User: An exposed phenylalanine sits on a helix in the middle of this site, with lysines and an arginine nearby. The target is a nucleotidyl transferase, a PF08843 domain protein from the Terrabacteria group, and the design is an 85-residue minibinder. How do they meet?

Target: MMPYVAERHPEVFDAPSTSVRTAIPERTLWEKATILHQEANRPEAKAMPRRYSRHYYDMYRLGRSDIADRAIARPELLAKVVAFKEKFYPTPWSRLADARPGTIKLVPSGYRVPELQRDYSSMRSMIFGEVPPFEDVLAFMGQLEDKING

Starting binder: GENVFVFNIRVEDPDVGLVVATVTIRVDGDKVVVDVQLDDPNQTANVEVEQNGDDVEAYIAVLQKDGDPDEYLMIEIDIDLAAYQ

Model: All structures and binding changes here are computed predictions, not laboratory measurements. That phenylalanine is target F84, covered by binder E48, Y59, A61 and M74. The binder's sixth strand pairs with the target backbone at S17, S19 and R21, while the binder loop from P69 to Y72 reaches target E31, I35, Y52, R54, K85 and Y89. Each variant is compared with the template, meaning the best design so far.

User: What does L63F do in the binder's fifth strand?

Model: It is disfavored by the calculation. Binder L63 rests against target Y89, and with phenylalanine the complex cannot be modelled reliably. The ring may be too bulky, but there are no new contacts to confirm that.

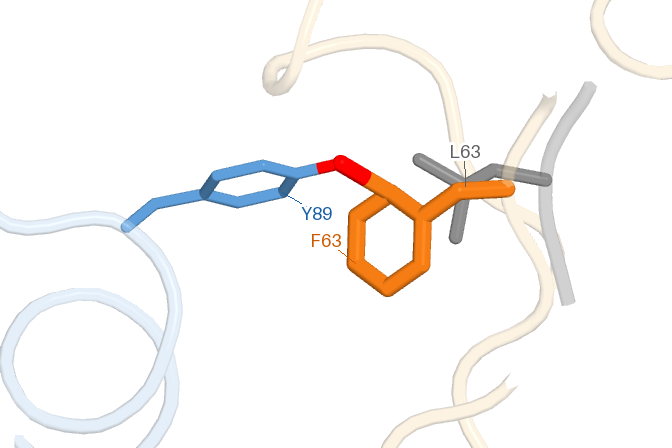
Binder L63F beside target Y89, with the old side chain gray, the new one orange and target residues blue. Dashes in these pictures mark polar contacts in a single prediction; the text follows the consensus of the predictions, so the two can differ.

User: And Y59K, on the same strand?

Model: The calculation disfavors it. Binder Y59 lies against target R27 and F84 and hydrogen-bonds to K80, whereas the lysine variant finds no dependable placement. A positive charge would plausibly be repelled by those two basic target residues.

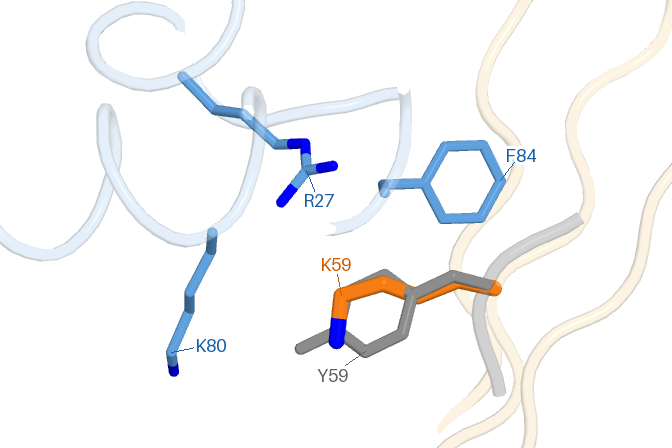
Binder Y59K with target R27, K80 and F84.

User: What about N8D, in the first strand?

Model: The result is neutral, so the template stays. Neither side chain keeps a consistent target contact in this comparison. A salt bridge appears elsewhere, between binder E50 and target K80, without a noticeable benefit.

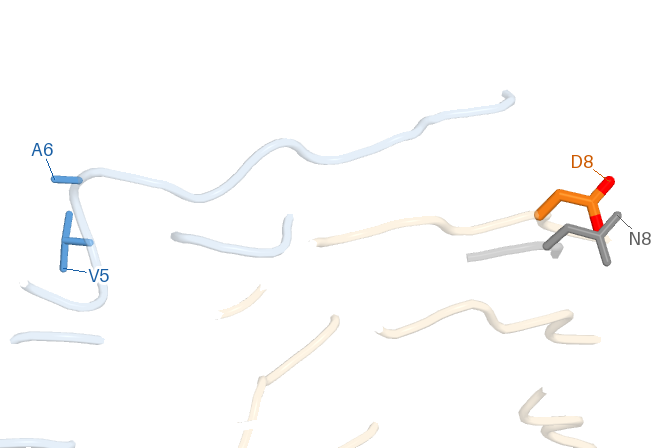
Binder N8D near target V5 and A6.

User: How does A61L fare in the fifth strand?

Model: This variant is disfavored. The methyl group of binder A61 sits against target F84, and leucine leaves the binding arrangement uncertain. The sheet probably lies too close to that ring to admit a larger side chain.

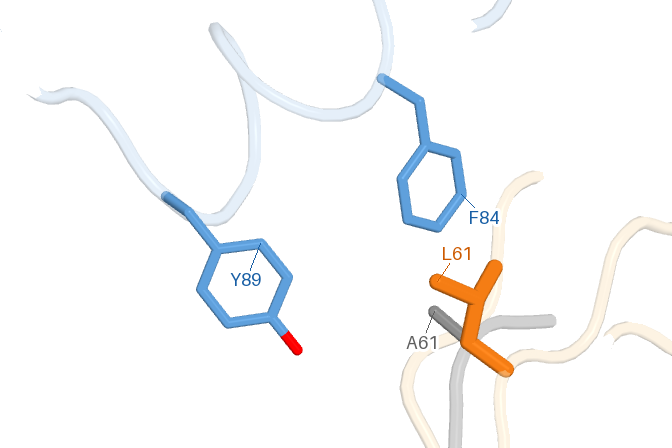
Binder A61L with target F84 and Y89.

User: What happens with D70N, in the loop before the sixth strand?

Model: It is strongly favored by the calculation and becomes the template. Binder D70 touches target I35, hydrogen-bonds to Q38 and Y52, and forms a salt bridge with K85. Asparagine keeps all these partners, now meeting K85 through a hydrogen bond. Binder D68 also engages target Y52, and binder E50 pairs with target K80, while a few contacts disappear, including the bond from binder Y59 to that lysine.

A likely explanation is that a neutral amide costs less to withdraw from water than a carboxylate, and can donate hydrogen bonds as well as accept them.

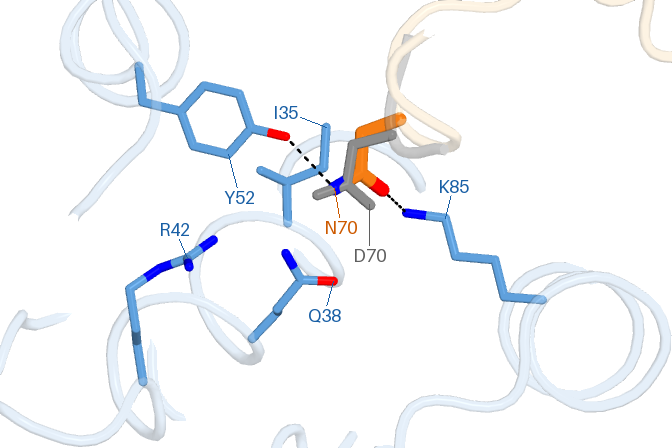
Binder D70N among target I35, Q38, R42, Y52 and K85.

User: What does Y72F do in that loop?

Model: The calculation disfavors the substitution. Binder Y72 both leans on target E31 and hydrogen-bonds to it, and phenylalanine keeps only the packing. Farther away, binder E48 loses packing against target K87 and F88, and binder Y84 loses its bond to the target P16 backbone. The hydroxyl seems to help seat this template.

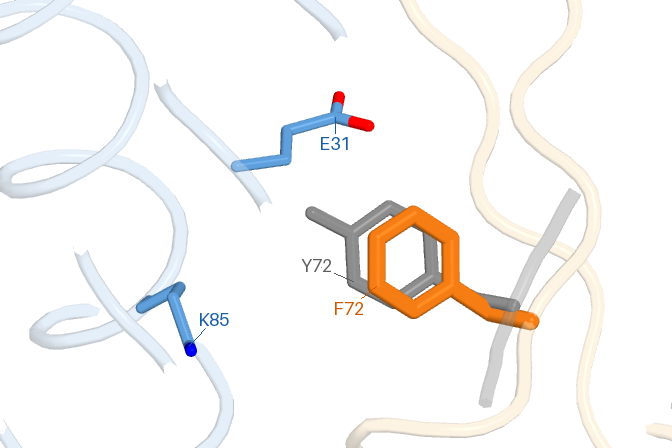
Binder Y72F with target E31 and K85.

User: Back in the first strand, what about N8R?

Model: It makes no appreciable difference and is not kept. In the current template, binder N8 makes backbone hydrogen bonds with target A6 and R8, while the arginine lies against target Y4 instead. With either charge tolerated, this position appears undemanding.

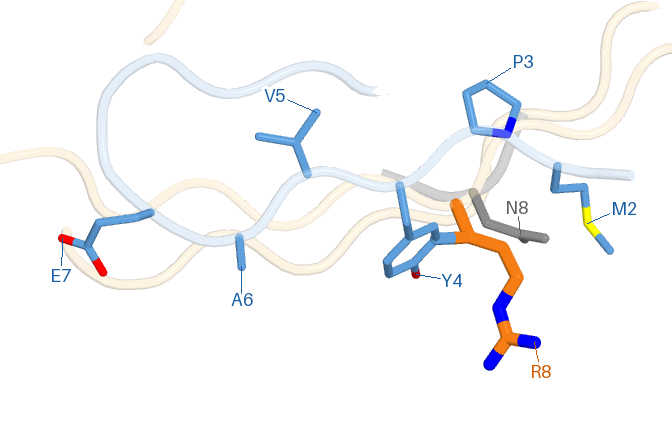
Binder N8R alongside target residues M2 through E7.

User: How does N70H compare with the template?

Model: Histidine is disfavored, so binder N70 stays. The ring keeps the contact with target I35 and the hydrogen bond to Q38, and adds packing against Q38 and Y89, but the bonds to Y52 and K85 are gone. Target Y89 also gains contacts with binder P69 and Y72 while losing binder L63. Extra packing apparently cannot replace the polar network of the compact amide.

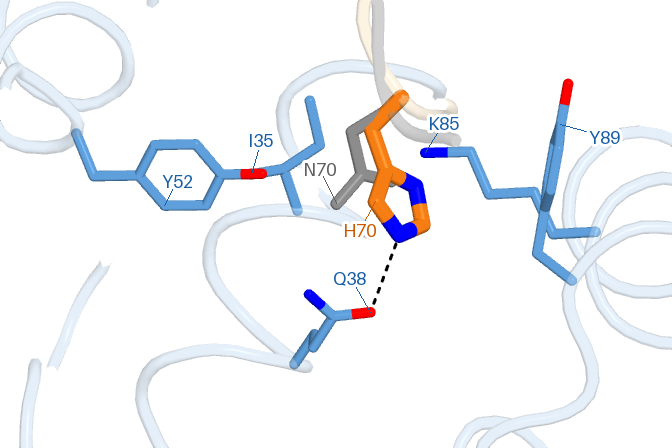
Binder N70H with target I35, Q38, Y52, K85 and Y89.

User: What about E48L+A61G, in the fourth and fifth strands?

Model: The pair is favored by the calculation and joins D70N in the template. Binder L48 still lies against target F84 and K87, giving up the glutamate's salt bridge to K87 and its contact with F88. Binder G61 only grazes target F84 and Y89. Meanwhile, binder Y72 gains packing against both rings, and binder M74 regains target R27.

Leucine may offer F84 a more nonpolar surface, and glycine may let the helix settle closer. Neither substitution appears alone, so neither can take the credit.

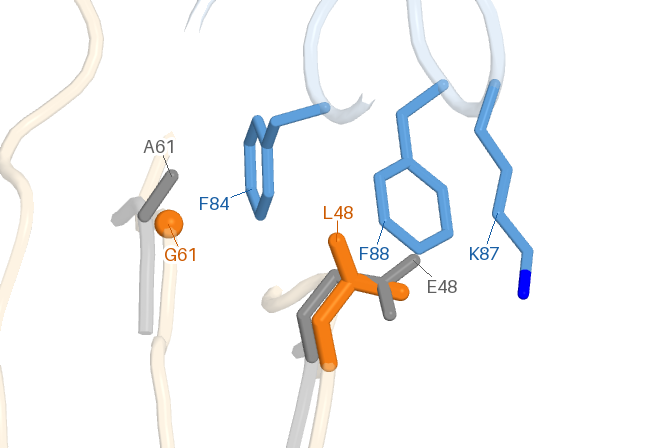
Binder E48L+A61G with target F84, K87 and F88.

User: What is the effect of D78H, in the sixth strand?

Model: The calculation is indifferent, and the template stands. Histidine loses the aspartate's side-chain hydrogen bond to target S19 and its salt bridge with R21, but preserves the backbone pairing with S19. Binder F5 also picks up target T18. The backbone may matter more here than the side chain.

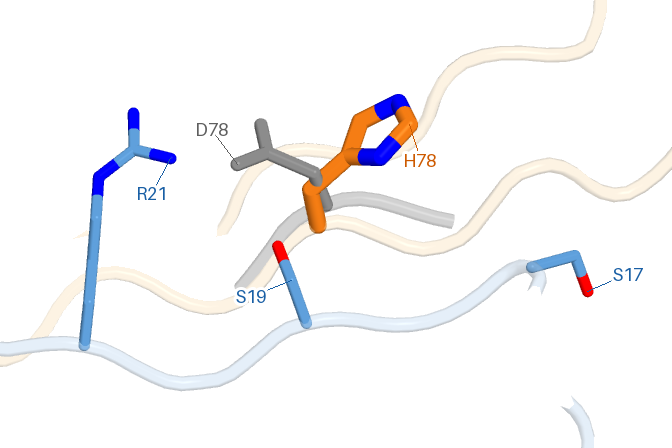
Binder D78H with target S17, S19 and R21.

User: And V6K, in the first strand?

Model: It is neither favored nor disfavored, and valine stays. Neither residue has a lasting contact with the target, which probably explains why the added charge matters little.

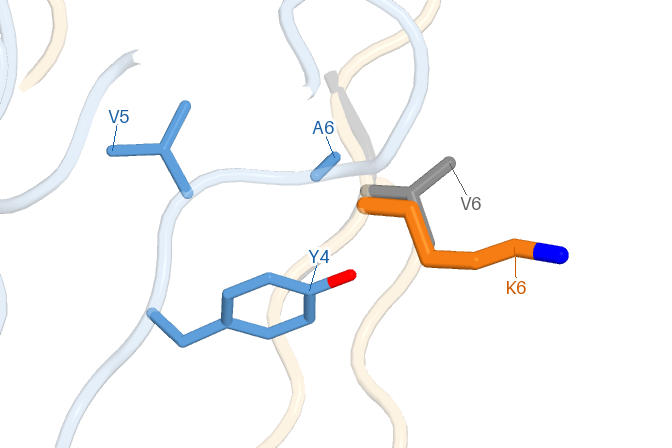
Binder V6K near target Y4, V5 and A6.

User: What does D80T do in the sixth strand?

Model: This variant comes out level with the template and is not carried forward. Threonine keeps the backbone hydrogen bond to target S17 but loses the packing against it. The binder shifts, bringing its F5 against target P16 and T18 and breaking the bond from its Y84 to the P16 backbone. Again, strand pairing survives a side-chain change.

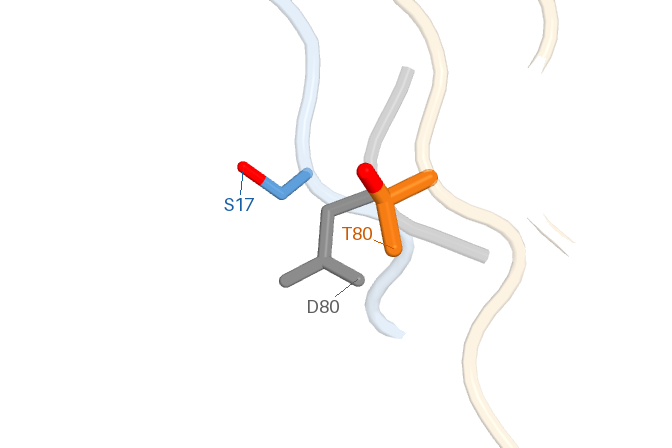
Binder D80T beside target S17.

User: How does Y59E fare in the fifth strand?

Model: The calculation favors it, making this the new template. Binder Y59 by now only brushes target R27, K80 and F84, whereas glutamate forms a salt bridge with R27 and lies against F84. The binder shifts so that its E76 also pairs with R27, and its N8 and V11 reach target Y4 and M1, respectively. The salt bridge from binder E50 to target K80 is lost, as is the hydrogen bond from binder Y72 to target E31.

Together with the earlier lysine result, this suggests that the basic patch prefers a negative partner.

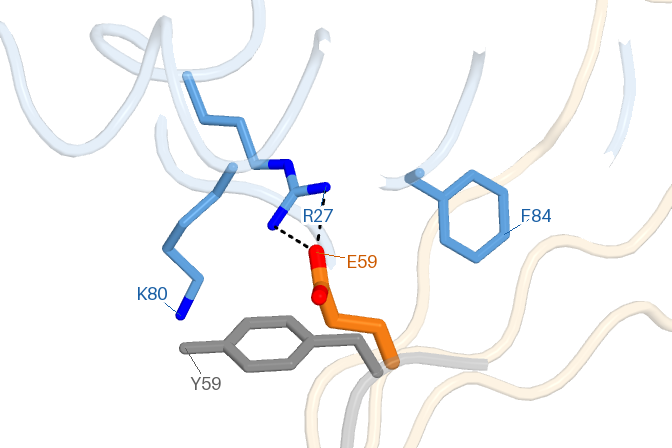
Binder Y59E with target R27, K80 and F84.

User: What about V6L+Q85D, in the first strand and at the C-terminus?

Model: The outcome is essentially unchanged, so neither is adopted. Binder V6 skims target V5, A6 and E7, and binder Q85 skims target R8, while their replacements hold no regular contact. Binder N8 and V11 also let go of target Y4 and M1, which suggests that those contacts contribute little.

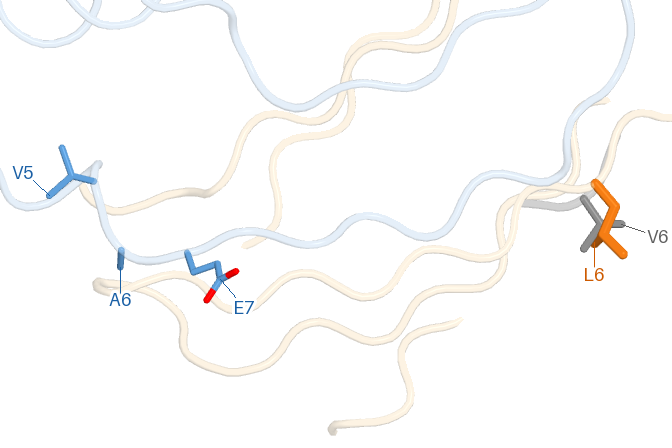
Binder V6L near target V5, A6 and E7.

User: And V47W+Y84E, in the fourth strand and the tail?

Model: The calculation has no preference, and the template is retained. Binder V47 hardly reaches target F88, and tryptophan makes only glancing contact with target F84 and F88. Binder Y84 rests on target R8, whereas glutamate sits near the like charge of target D14. Binder N46 loses its hydrogen bond to target Y89, binder N8 leaves target Y4, and binder Y72 gains target K85. The contacts do not show whether these effects are small or cancel out.

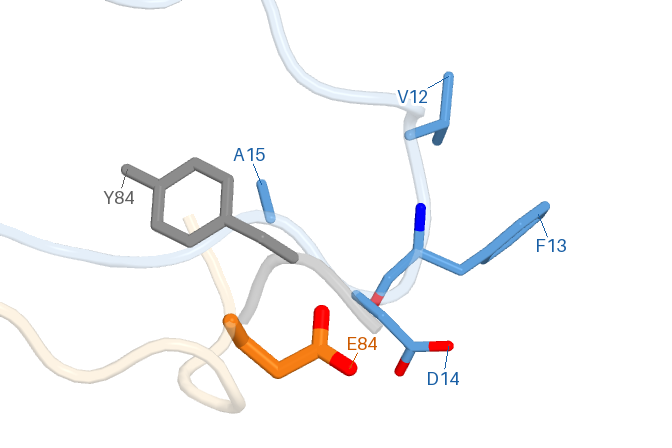
Binder Y84E near target V12, F13, D14 and A15, with the old binder laid onto the new pose.

User: What happens with F7M+E59S, in the first and fifth strands?

Model: Together they are disfavored by the calculation. Binder F7 spans target A6, T18 and V20, while methionine reaches only V20. Serine at binder position 59 still touches target F84 but cannot form the salt bridge with R27, and binder N8 loses target Y4. Reduced packing, the missing charge or both could be responsible.

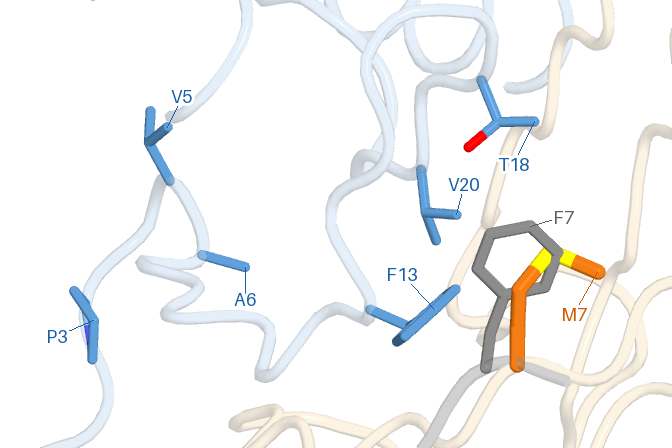
Binder F7M with target P3, V5, A6, F13, T18 and V20.

User: Which design ranks highest overall?

Model: The template carrying E48L+Y59E+A61G+D70N does. It is strongly favored over the starting binder, and its interface is predicted with confidence.

Its sequence is: GENVFVFNIRVEDPDVGLVVATVTIRVDGDKVVVDVQLDDPNQTANVLVEQNGDDVEAEIGVLQKDGDPNEYLMIEIDIDLAAYQ

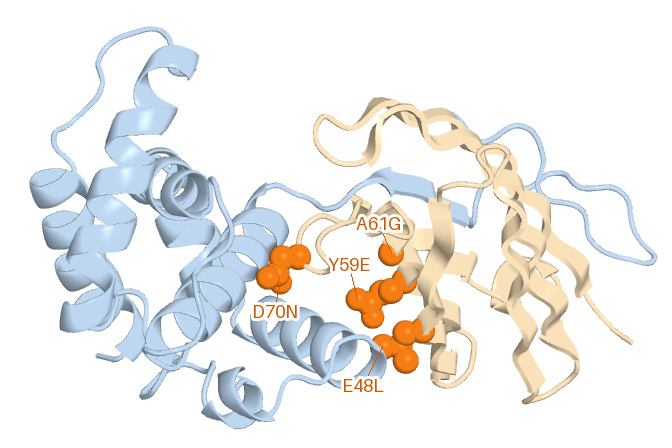
The whole final complex, with the target pale blue, the binder pale orange and side chains that differ from the start as orange spheres.

User: So what does this target want from a binder?

Model: The predictions most clearly favor a compact, neutral amide at binder position 70, hydrogen-bonding to target Y52 and K85. They also favor an acid at binder position 59, facing target R27. Over target F84, they prefer binder L48 and G61 as a pair, with L63 and Y72 retained near target Y89.

Along the target strand, the favored design pairs backbones through binder M74, E76, D78 and D80, and covers target T18 and V20 with nonpolar side chains, including binder F7. Binder positions 6, 8, 78 and 80 tolerate the substitutions tried, without predicted gain.

In the binder, the predictions argue against lysine at 59, added bulk at 61 or 63, aspartate or histidine at 70, phenylalanine at 72, and giving up the ring at 7 together with the acid at 59.